# Fitting a minibinder to a Nudix hydrolase domain

An exposed strand edge and a hydrophobic sheet face ask different things of a binder. The edge needs backbone hydrogen bonds in register, while the face needs nonpolar side chains of matching shape, placed without upsetting the charges around its rim. This site on a Nudix hydrolase domain-containing protein presents both to a 65-residue minibinder. None of these binders has been made or assayed, so every structure and binding effect is a prediction.

Target sequence: MQRRVNVRGIIINNKGEIFCQKLTANNSKGRNFWCTPGGGLEMGESLLDGLRREMIEETGIKPEIGKLLFIQQFAESGEQSAHSPNEQLEFFFLITNWQDYQHINLEQTSHGVEEVAECGFVDPKTTRILPSYLTEVDLDQLVNKLTEVPVLSEL

Starting binder: MKIRPLWEEVAYHYRQAREEGDDEELVRLASEVLRDLRDGRFTAETADKLERLLLRAAERARRRR

Predicted complex (target, then binder):
Amino acid sequence: MQRRVNVRGIIINNKGEIFCQKLTANNSKGRNFWCTPGGGLEMGESLLDGLRREMIEETGIKPEIGKLLFIQQFAESGEQSAHSPNEQLEFFFLITNWQDYQHINLEQTSHGVEEVAECGFVDPKTTRILPSYLTEVDLDQLVNKLTEVPVLSEL
Amino acid sequence: MKIRPLWEEVAYHYRQAREEGDDEELVRLASEVLRDLRDGRFTAETADKLERLLLRAAERARRRR
């Protein structure tokens, strides 16, 4: 049994808002939340190469990847995960070129409107975002003050 | 949910594998990541080692259940 590895980009504008997406597939899962862009690593792919690929596929923009902000470990319930086991390992990296994301045109991305129903910068104080840590943490501390990477574990 | 500093997570896996002597590669990966963290040297290579370390630790835990 192996864990699935995901990489995600955290993009924060000058108002403290986080760039997030609502996925088209939310209806089929009953999920009503925003999430950060990113996805699973492919075979043989490094973390940074995978994140670069996912960000370009989903946003059309080459990311400037900064430091690792935090790691999350969790298990999804059920047997409908992409792999068996349900365990997930997610790495969250800062994306520093946030200005490039202010005007995203989903119709010009390779995964456009078929996978992403809506995207934009949202206020973590008033918006349901997964992982919920992003709505609970002091983002300035996470980005600018912490010297140690937090590991969040739900296992 | 528990939140731990990364160095604690890696040190735990290092100690467990070293004390039991059942996974020399995990000991090596953990020691390299711990050295990188101590030196303030978090590179792309460090991130990839960390991924391998955490995947291996999960497999080790499953084998020992």

The binder pairs a short N-terminal strand with the target's edge and lays its third helix across the sheet. Each mutant is built from the incumbent, the best design so far, and compared with it.

## The strand edge and the sheet face

Lys2Arg, Leu6Phe and Glu51Arg together rank far worse than the starting design. In the incumbent, Lys2 and Leu6 make backbone hydrogen bonds to target Ser153 and Val149, respectively. Glu51, on the third helix, lies against target Val5, Leu47 and Phe91, presumably using its methylenes. The mutant has no reliable placement, so I cannot separate the added bulk at 6 from the other changes.

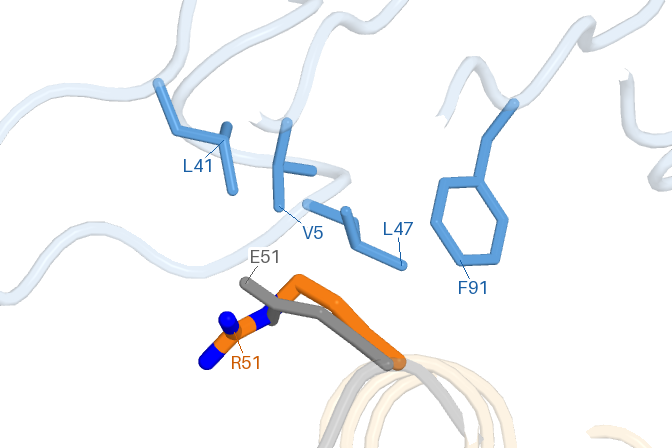
Glu51Arg is overlaid on the incumbent's pose near target Val5, Leu41, Leu47 and Phe91, with the old side chain gray, the new one orange and target residues blue. Only one of the repeated predictions is pictured each time, with dashes for its possible hydrogen bonds; some don't hold up in repeat predictions, and the text doesn't count them.

The mutant carrying Asp48Glu, Leu50Asn and Ala58Ile also ranks far worse. Along the third helix, Asp48 hydrogen-bonds to the backbone of target Leu47, Leu50 covers target Ile71 and Phe91, and Ala58 meets target Arg3. No convincing complex emerges afterward. My suspect is Asn50, a polar amide where the target offers hydrocarbon.

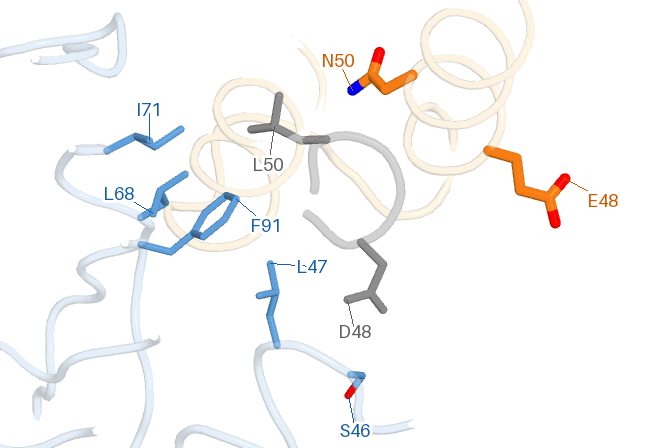
Asp48Glu and Leu50Asn are superimposed on the incumbent's pose beside target Ser46, Leu47, Ile71 and Phe91.

With Arg4Val, Phe42Trp and Arg62Ile, predicted binding is far weaker. Arg4 normally pairs its backbone with target Val151, the loop residue Phe42 rests on target Leu68, and Arg62 only grazes target Gln2 and Glu87. Tryptophan may be too large for the loop, but the mutant's position is too uncertain to tell.

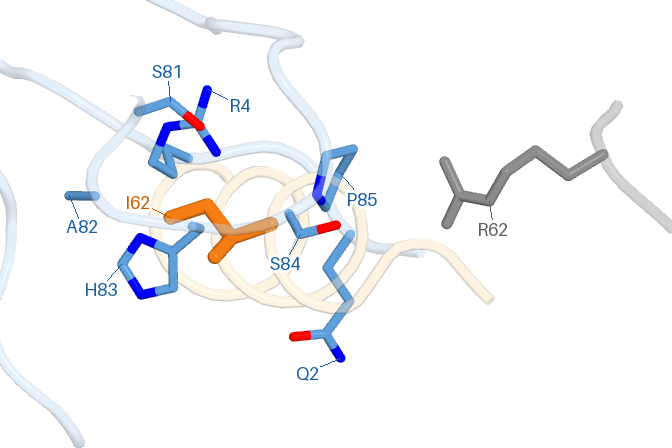
Arg62Ile is overlaid on the incumbent's pose near target Gln2, Arg4 and Ser81 through Pro85.

Combining Ala44Val, Glu51Ala and Leu54Phe ranks far worse. Val44 loses the contact that alanine has with target Leu48. Ala51 still reaches target Phe91 but gives up Val5 and Leu47. Phe54 keeps leucine's partners, target Ile71 and Leu89, although binder Leu50 comes off Ile71. The helix appears to cover the sheet less completely.

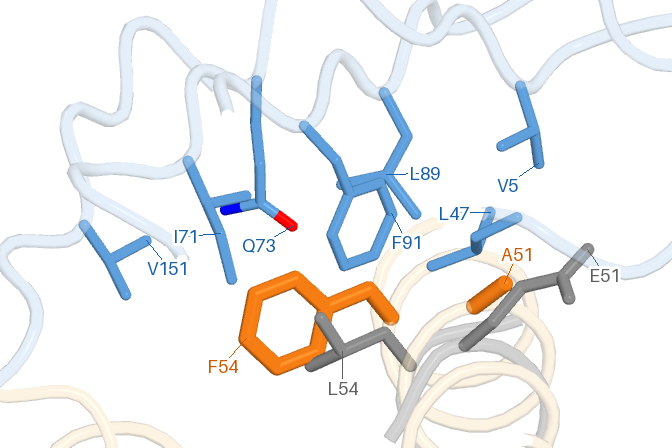
Leu54Phe and Glu51Ala are shown with target Val5, Leu47, Ile71, Leu89 and Phe91.

Leu54Phe alone ranks about the same as the incumbent and is not kept. The ring retains target Leu89 and trades Ile71 for Gln73 and Val151. Meanwhile, binder Glu9 loses its hydrogen bond to target Gln73, and Leu50 again leaves target Ile71. Gains and losses seem to cancel, suggesting that the preceding large drop involves Ala44Val, Glu51Ala or both.

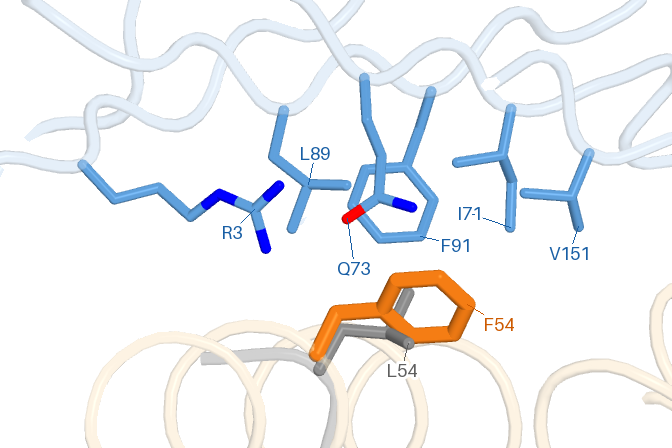
Leu54Phe is shown among target Ile71, Gln73, Leu89 and Val151.

## The N-terminus and the flanking contacts

Met1Gln, Leu55Glu and Glu59Val give a mutant predicted to bind far more weakly. In the incumbent, Met1 lies on target Leu152 and Glu154, Leu55 fits against target Arg3, Val5 and Leu89, and Glu59 skims target Met1. The mutant finds no dependable binding mode. Burying a carboxylate at 55 is a plausible cost, even near an arginine.

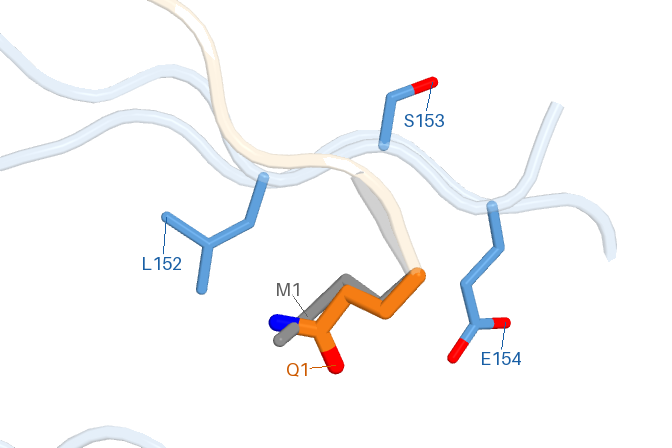
Met1Gln is shown beside target Leu152, Ser153 and Glu154.

Leu6Gly, Glu9Gly and Arg62Val rank far worse as a set. Leu6 ordinarily covers target Val149 and Val151, and Glu9 touches target Val151 and Gln73, while Arg62 is peripheral. The glycines remove those side chains and probably loosen the first helix, which could explain why no well-defined complex remains.

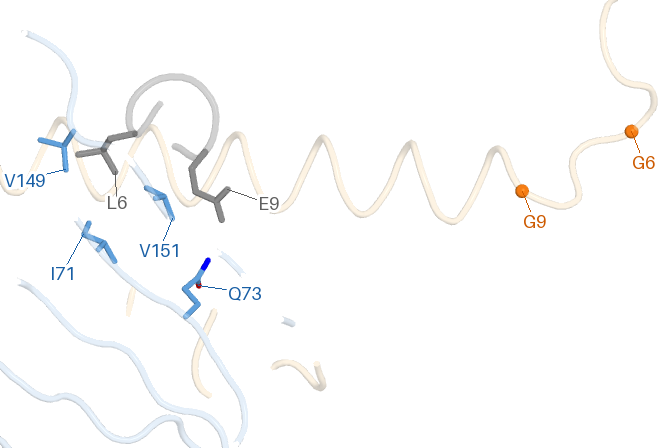
Leu6Gly and Glu9Gly are placed on the incumbent's pose with target Ile71, Gln73, Val149 and Val151.

Pro5His with Phe42Leu and Asp48Gln likewise ranks far worse. These replace the proline against target Glu148, the ring on target Leu68 and the carboxylate bonded to the backbone of target Leu47. Lost rigidity, thinner packing or a poorer hydrogen bond could each contribute, but the new contacts cannot be trusted.

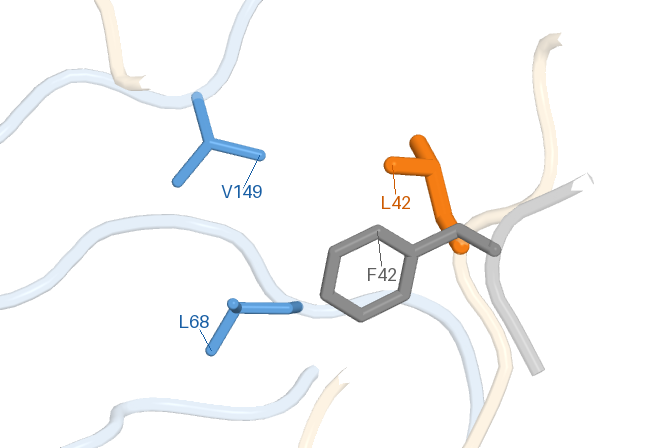
Phe42Leu is superimposed on the incumbent's pose next to target Leu68 and Val149.

Met1Arg ranks better and becomes the incumbent. Arginine preserves methionine's packing against target Leu152 and Glu154 and adds a salt bridge to target Glu136. Its aliphatic stem apparently does the old job while its charged tip reaches an acid on the neighboring target helix.

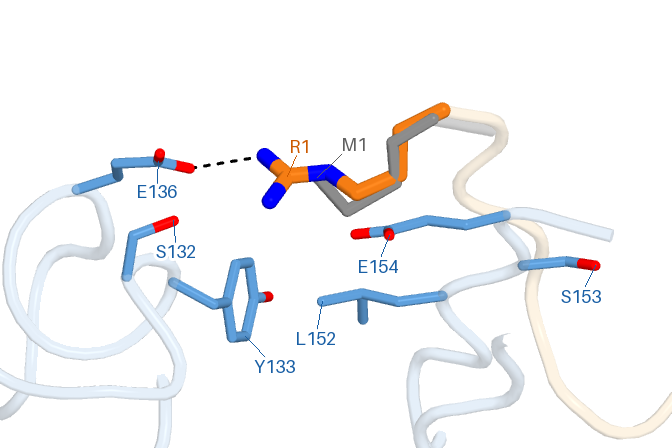
Met1Arg is shown with target Tyr133, Glu136, Leu152 and Glu154.

## The middle of the third helix

On the Arg1 background, Glu9Tyr, Glu51Ile and Leu54Tyr rank far worse. Beforehand, Glu9 touches target Val151, Glu51 spans target Val5, Leu47 and Phe91, and Leu54 covers target Ile71 and Leu89. Two phenol rings and a branched side chain may crowd this layer, though the mutant docks too uncertainly to show it.

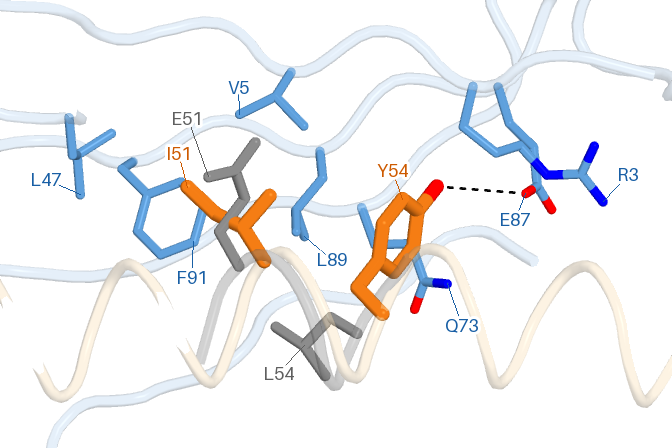
Glu51Ile and Leu54Tyr are shown against target Val5, Leu47, Gln73, Leu89 and Phe91.

Predicted binding is also far weaker with Arg4Lys, Glu51Asp and Leu55Tyr. Lysine should be able to keep Arg4's backbone bond to target Val151, so I suspect the helix. Aspartate draws the charge at 51 closer to the backbone, leaving less hydrocarbon for target Leu47 and Phe91, while tyrosine must fit leucine's place by target Val5 and Leu89. There is no credible pose to check this against.

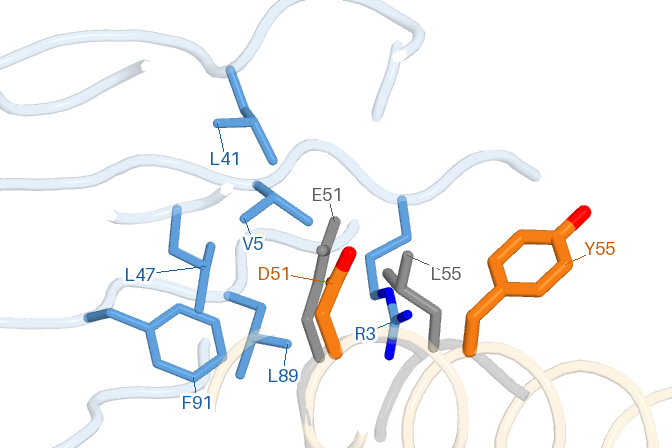
Glu51Asp and Leu55Tyr are shown with target Arg3, Val5, Leu47, Leu89 and Phe91.

Asp48Glu, Glu51Lys and Glu59Asp together rank better, and all three are carried forward. Glu48 keeps the contact with target Ser46 and the hydrogen bond to the backbone of target Leu47. Lys51 meets the same hydrophobic residues as glutamate, consistent with both packing through their stems. Asp59 has no persistent partner. Elsewhere, Ile3 regains its starting contact with target Tyr133, and Ala44 leaves target Leu48. These small shifts do not clearly explain the gain.

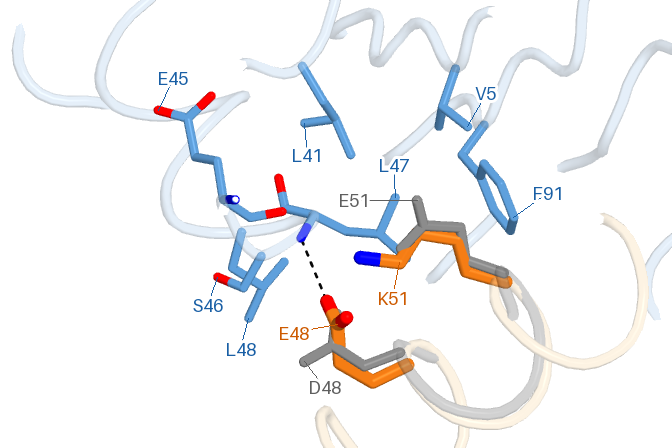
Glu51Lys and Asp48Glu are shown near target Val5, Glu45, Ser46, Leu47 and Phe91.

## Side chains along the paired strand

Ile3Thr, joined by the reversions Glu48Asp and Lys51Glu, ranks far worse than this new incumbent. Thr3 holds target Leu152 but loses Tyr133, while positions 48 and 51 keep their partners. Ala44 returns to target Leu48, but Trp7 leaves target Glu148 and Glu9 loses its bond to target Gln73. A smaller, polar residue may seat the strand poorly, although the reversions could share the blame.

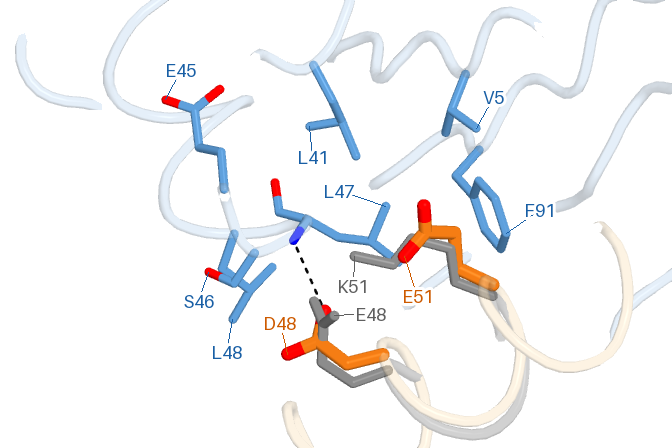
Lys51Glu and Glu48Asp are shown near target Val5, Glu45, Ser46, Leu47 and Phe91.

The Ile3Leu, Glu9Ala and Arg62Phe mutant is predicted to bind far more weakly. Leu3 retains target Tyr133 and Leu152 and even adds Pro150, so the visible losses lie elsewhere. Ala9 cannot hydrogen-bond to target Gln73 and hardly reaches Val151. Phe62 stays against target Met1 but forfeits the salt bridge that Arg62 now makes with target Glu87.

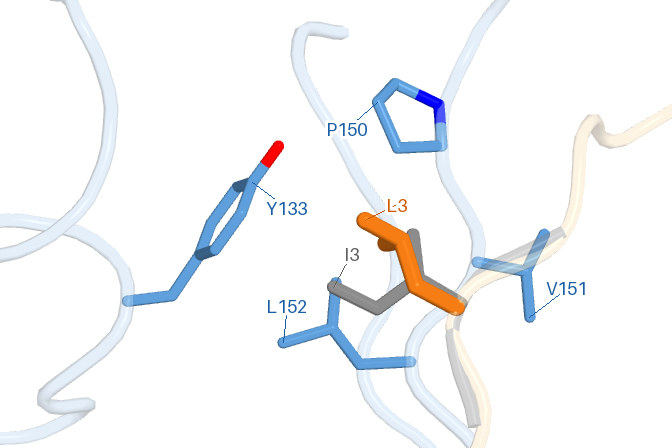
Ile3Leu is shown with target Tyr133, Pro150, Val151 and Leu152.

Lys2Arg by itself leaves the ranking essentially unchanged, so the incumbent stays. Arginine maintains the backbone pairing with target Ser153 and adds packing and a hydrogen bond to that serine, while the bond from Glu9 to target Gln73 disappears. An exposed hydrogen bond may earn little because it competes with water.

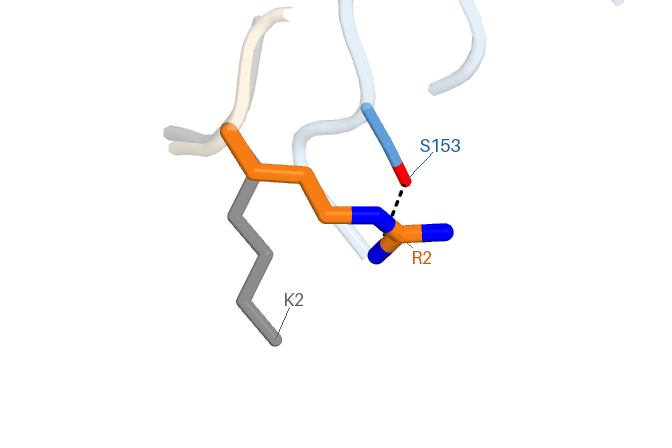
Lys2Arg is shown beside target Ser153.

Arg1Tyr ranks worse. The ring lies against target Tyr133 and Leu152, but the salt bridge to target Glu136 and the contact with Glu154 are gone. Methionine and tyrosine both offer packing here, and arginine outranks each, which points to charge as the useful feature.

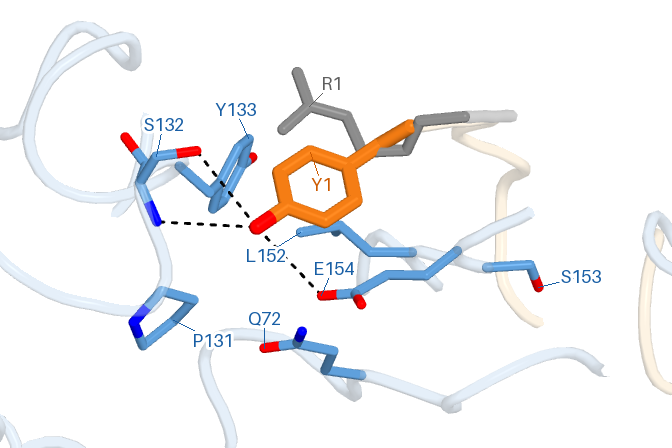
Arg1Tyr is shown among target Ser132, Tyr133, Leu152 and Glu154.

## The hydrophobic patch and its borders

Leu55Tyr on its own ranks far worse. Tyrosine still touches target Arg3 and Val5 but loses Leu89. Further along the helix, Leu50 leaves target Ile71 and Lys51 leaves target Phe91. I infer that the larger ring props the helix away from the sheet, which would also fit the earlier combination containing Tyr55.

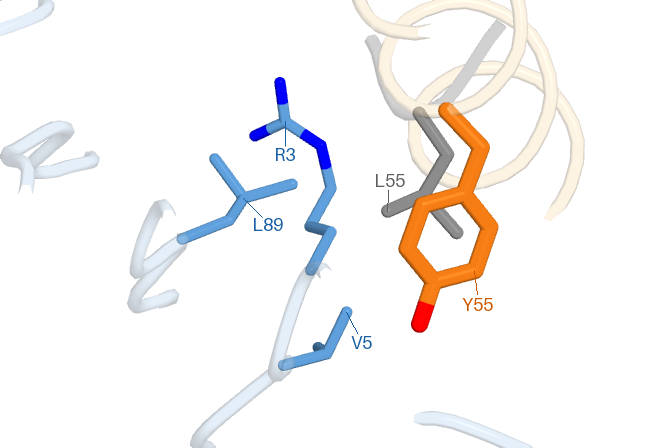
Leu55Tyr is shown against target Arg3, Val5 and Leu89.

Leu6Val, Glu48Lys and Leu50Pro make predicted binding far weaker. No trustworthy complex results, and each mutation has a plausible cost. Valine has less reach toward target Val149 and Val151, and lysine's side chain cannot accept a hydrogen bond from the backbone of target Leu47. Proline is likely to distort the helix where Leu50 covers target Ile71 and Phe91.

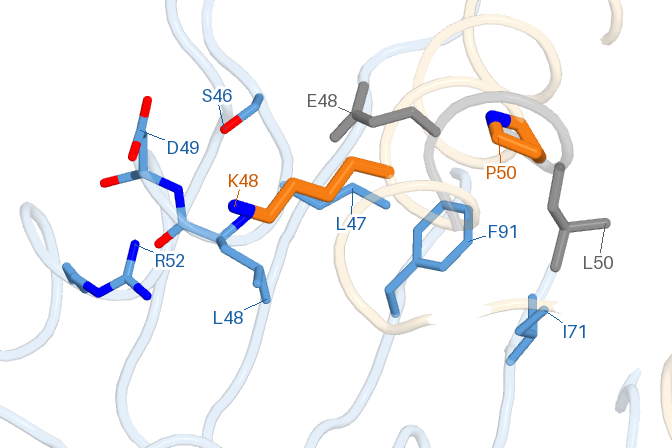
Leu50Pro and Glu48Lys are overlaid on the incumbent's pose near target Ser46, Leu47, Ile71 and Phe91.

Lys2Arg, Trp7Ser and Ala47Val together rank better and are all kept. Arg2 again adds a hydrogen bond to target Ser153, and Ser7 replaces tryptophan's packing against target Glu148 with a hydrogen bond. Where Ala47 only brushes target Leu47, valine settles against both Leu47 and Phe91. Binder Phe42 also gains target Val149, and Glu48 gains packing with target Leu47, while Glu9 loses its bond to target Gln73 and Leu50 leaves target Phe91. Since Lys2Arg alone is neutral, Ser7 or Val47 probably contributes, but neither is isolated.

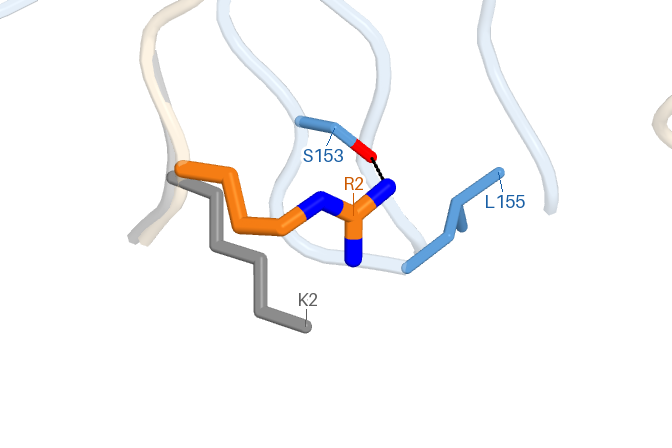
Lys2Arg is shown with target Ser153 and Leu155.

## The whole interface

That mutant is the best design overall and ranks far better than the start, with a confidently modelled interface. It carries Met1Arg, Lys2Arg, Trp7Ser, Ala47Val, Asp48Glu, Glu51Lys and Glu59Asp.

Final binder: RRIRPLSEEVAYHYRQAREEGDDEELVRLASEVLRDLRDGRFTAETVEKLKRLLLRAADRARRRR

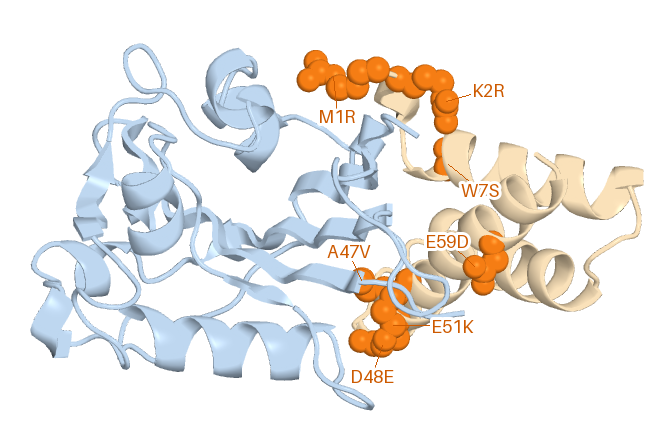
The final complex is shown with the target pale blue, the binder pale orange and the side chains that differ from the start as orange spheres.

At the strand edge, the predictions favor backbone pairing from binder positions 2, 4 and 6 to target Ser153, Val151 and Val149, supported by aliphatic side chains at 3 and 6. Position 1 is best served by a long cation reaching target Glu136, the only gain traced to a single mutation. A small hydrogen-bond donor at 7 is compatible with target Glu148.

On the sheet face, they favor an unbroken helix with moderately sized nonpolar residues: valine at 47 and leucines at 50, 54 and 55. Beside these sit Phe42 on target Leu68, a carboxylate at 48 for the backbone of target Leu47, and lysine's long stem at 51. At the rim, the final model pairs Asp59 with target Arg3, and Arg62 and Arg65 with target Glu87, though their separate worth is unknown.

The clearest things to avoid are tyrosine at 55 and loss of the charge at 1, whereas position 54 tolerates phenylalanine without benefit. Glycine or proline within the contact helices, polar replacements for the sheet-facing leucines and short side chains at 51 also look unfavorable in the predictions, but that evidence comes only from combined mutations.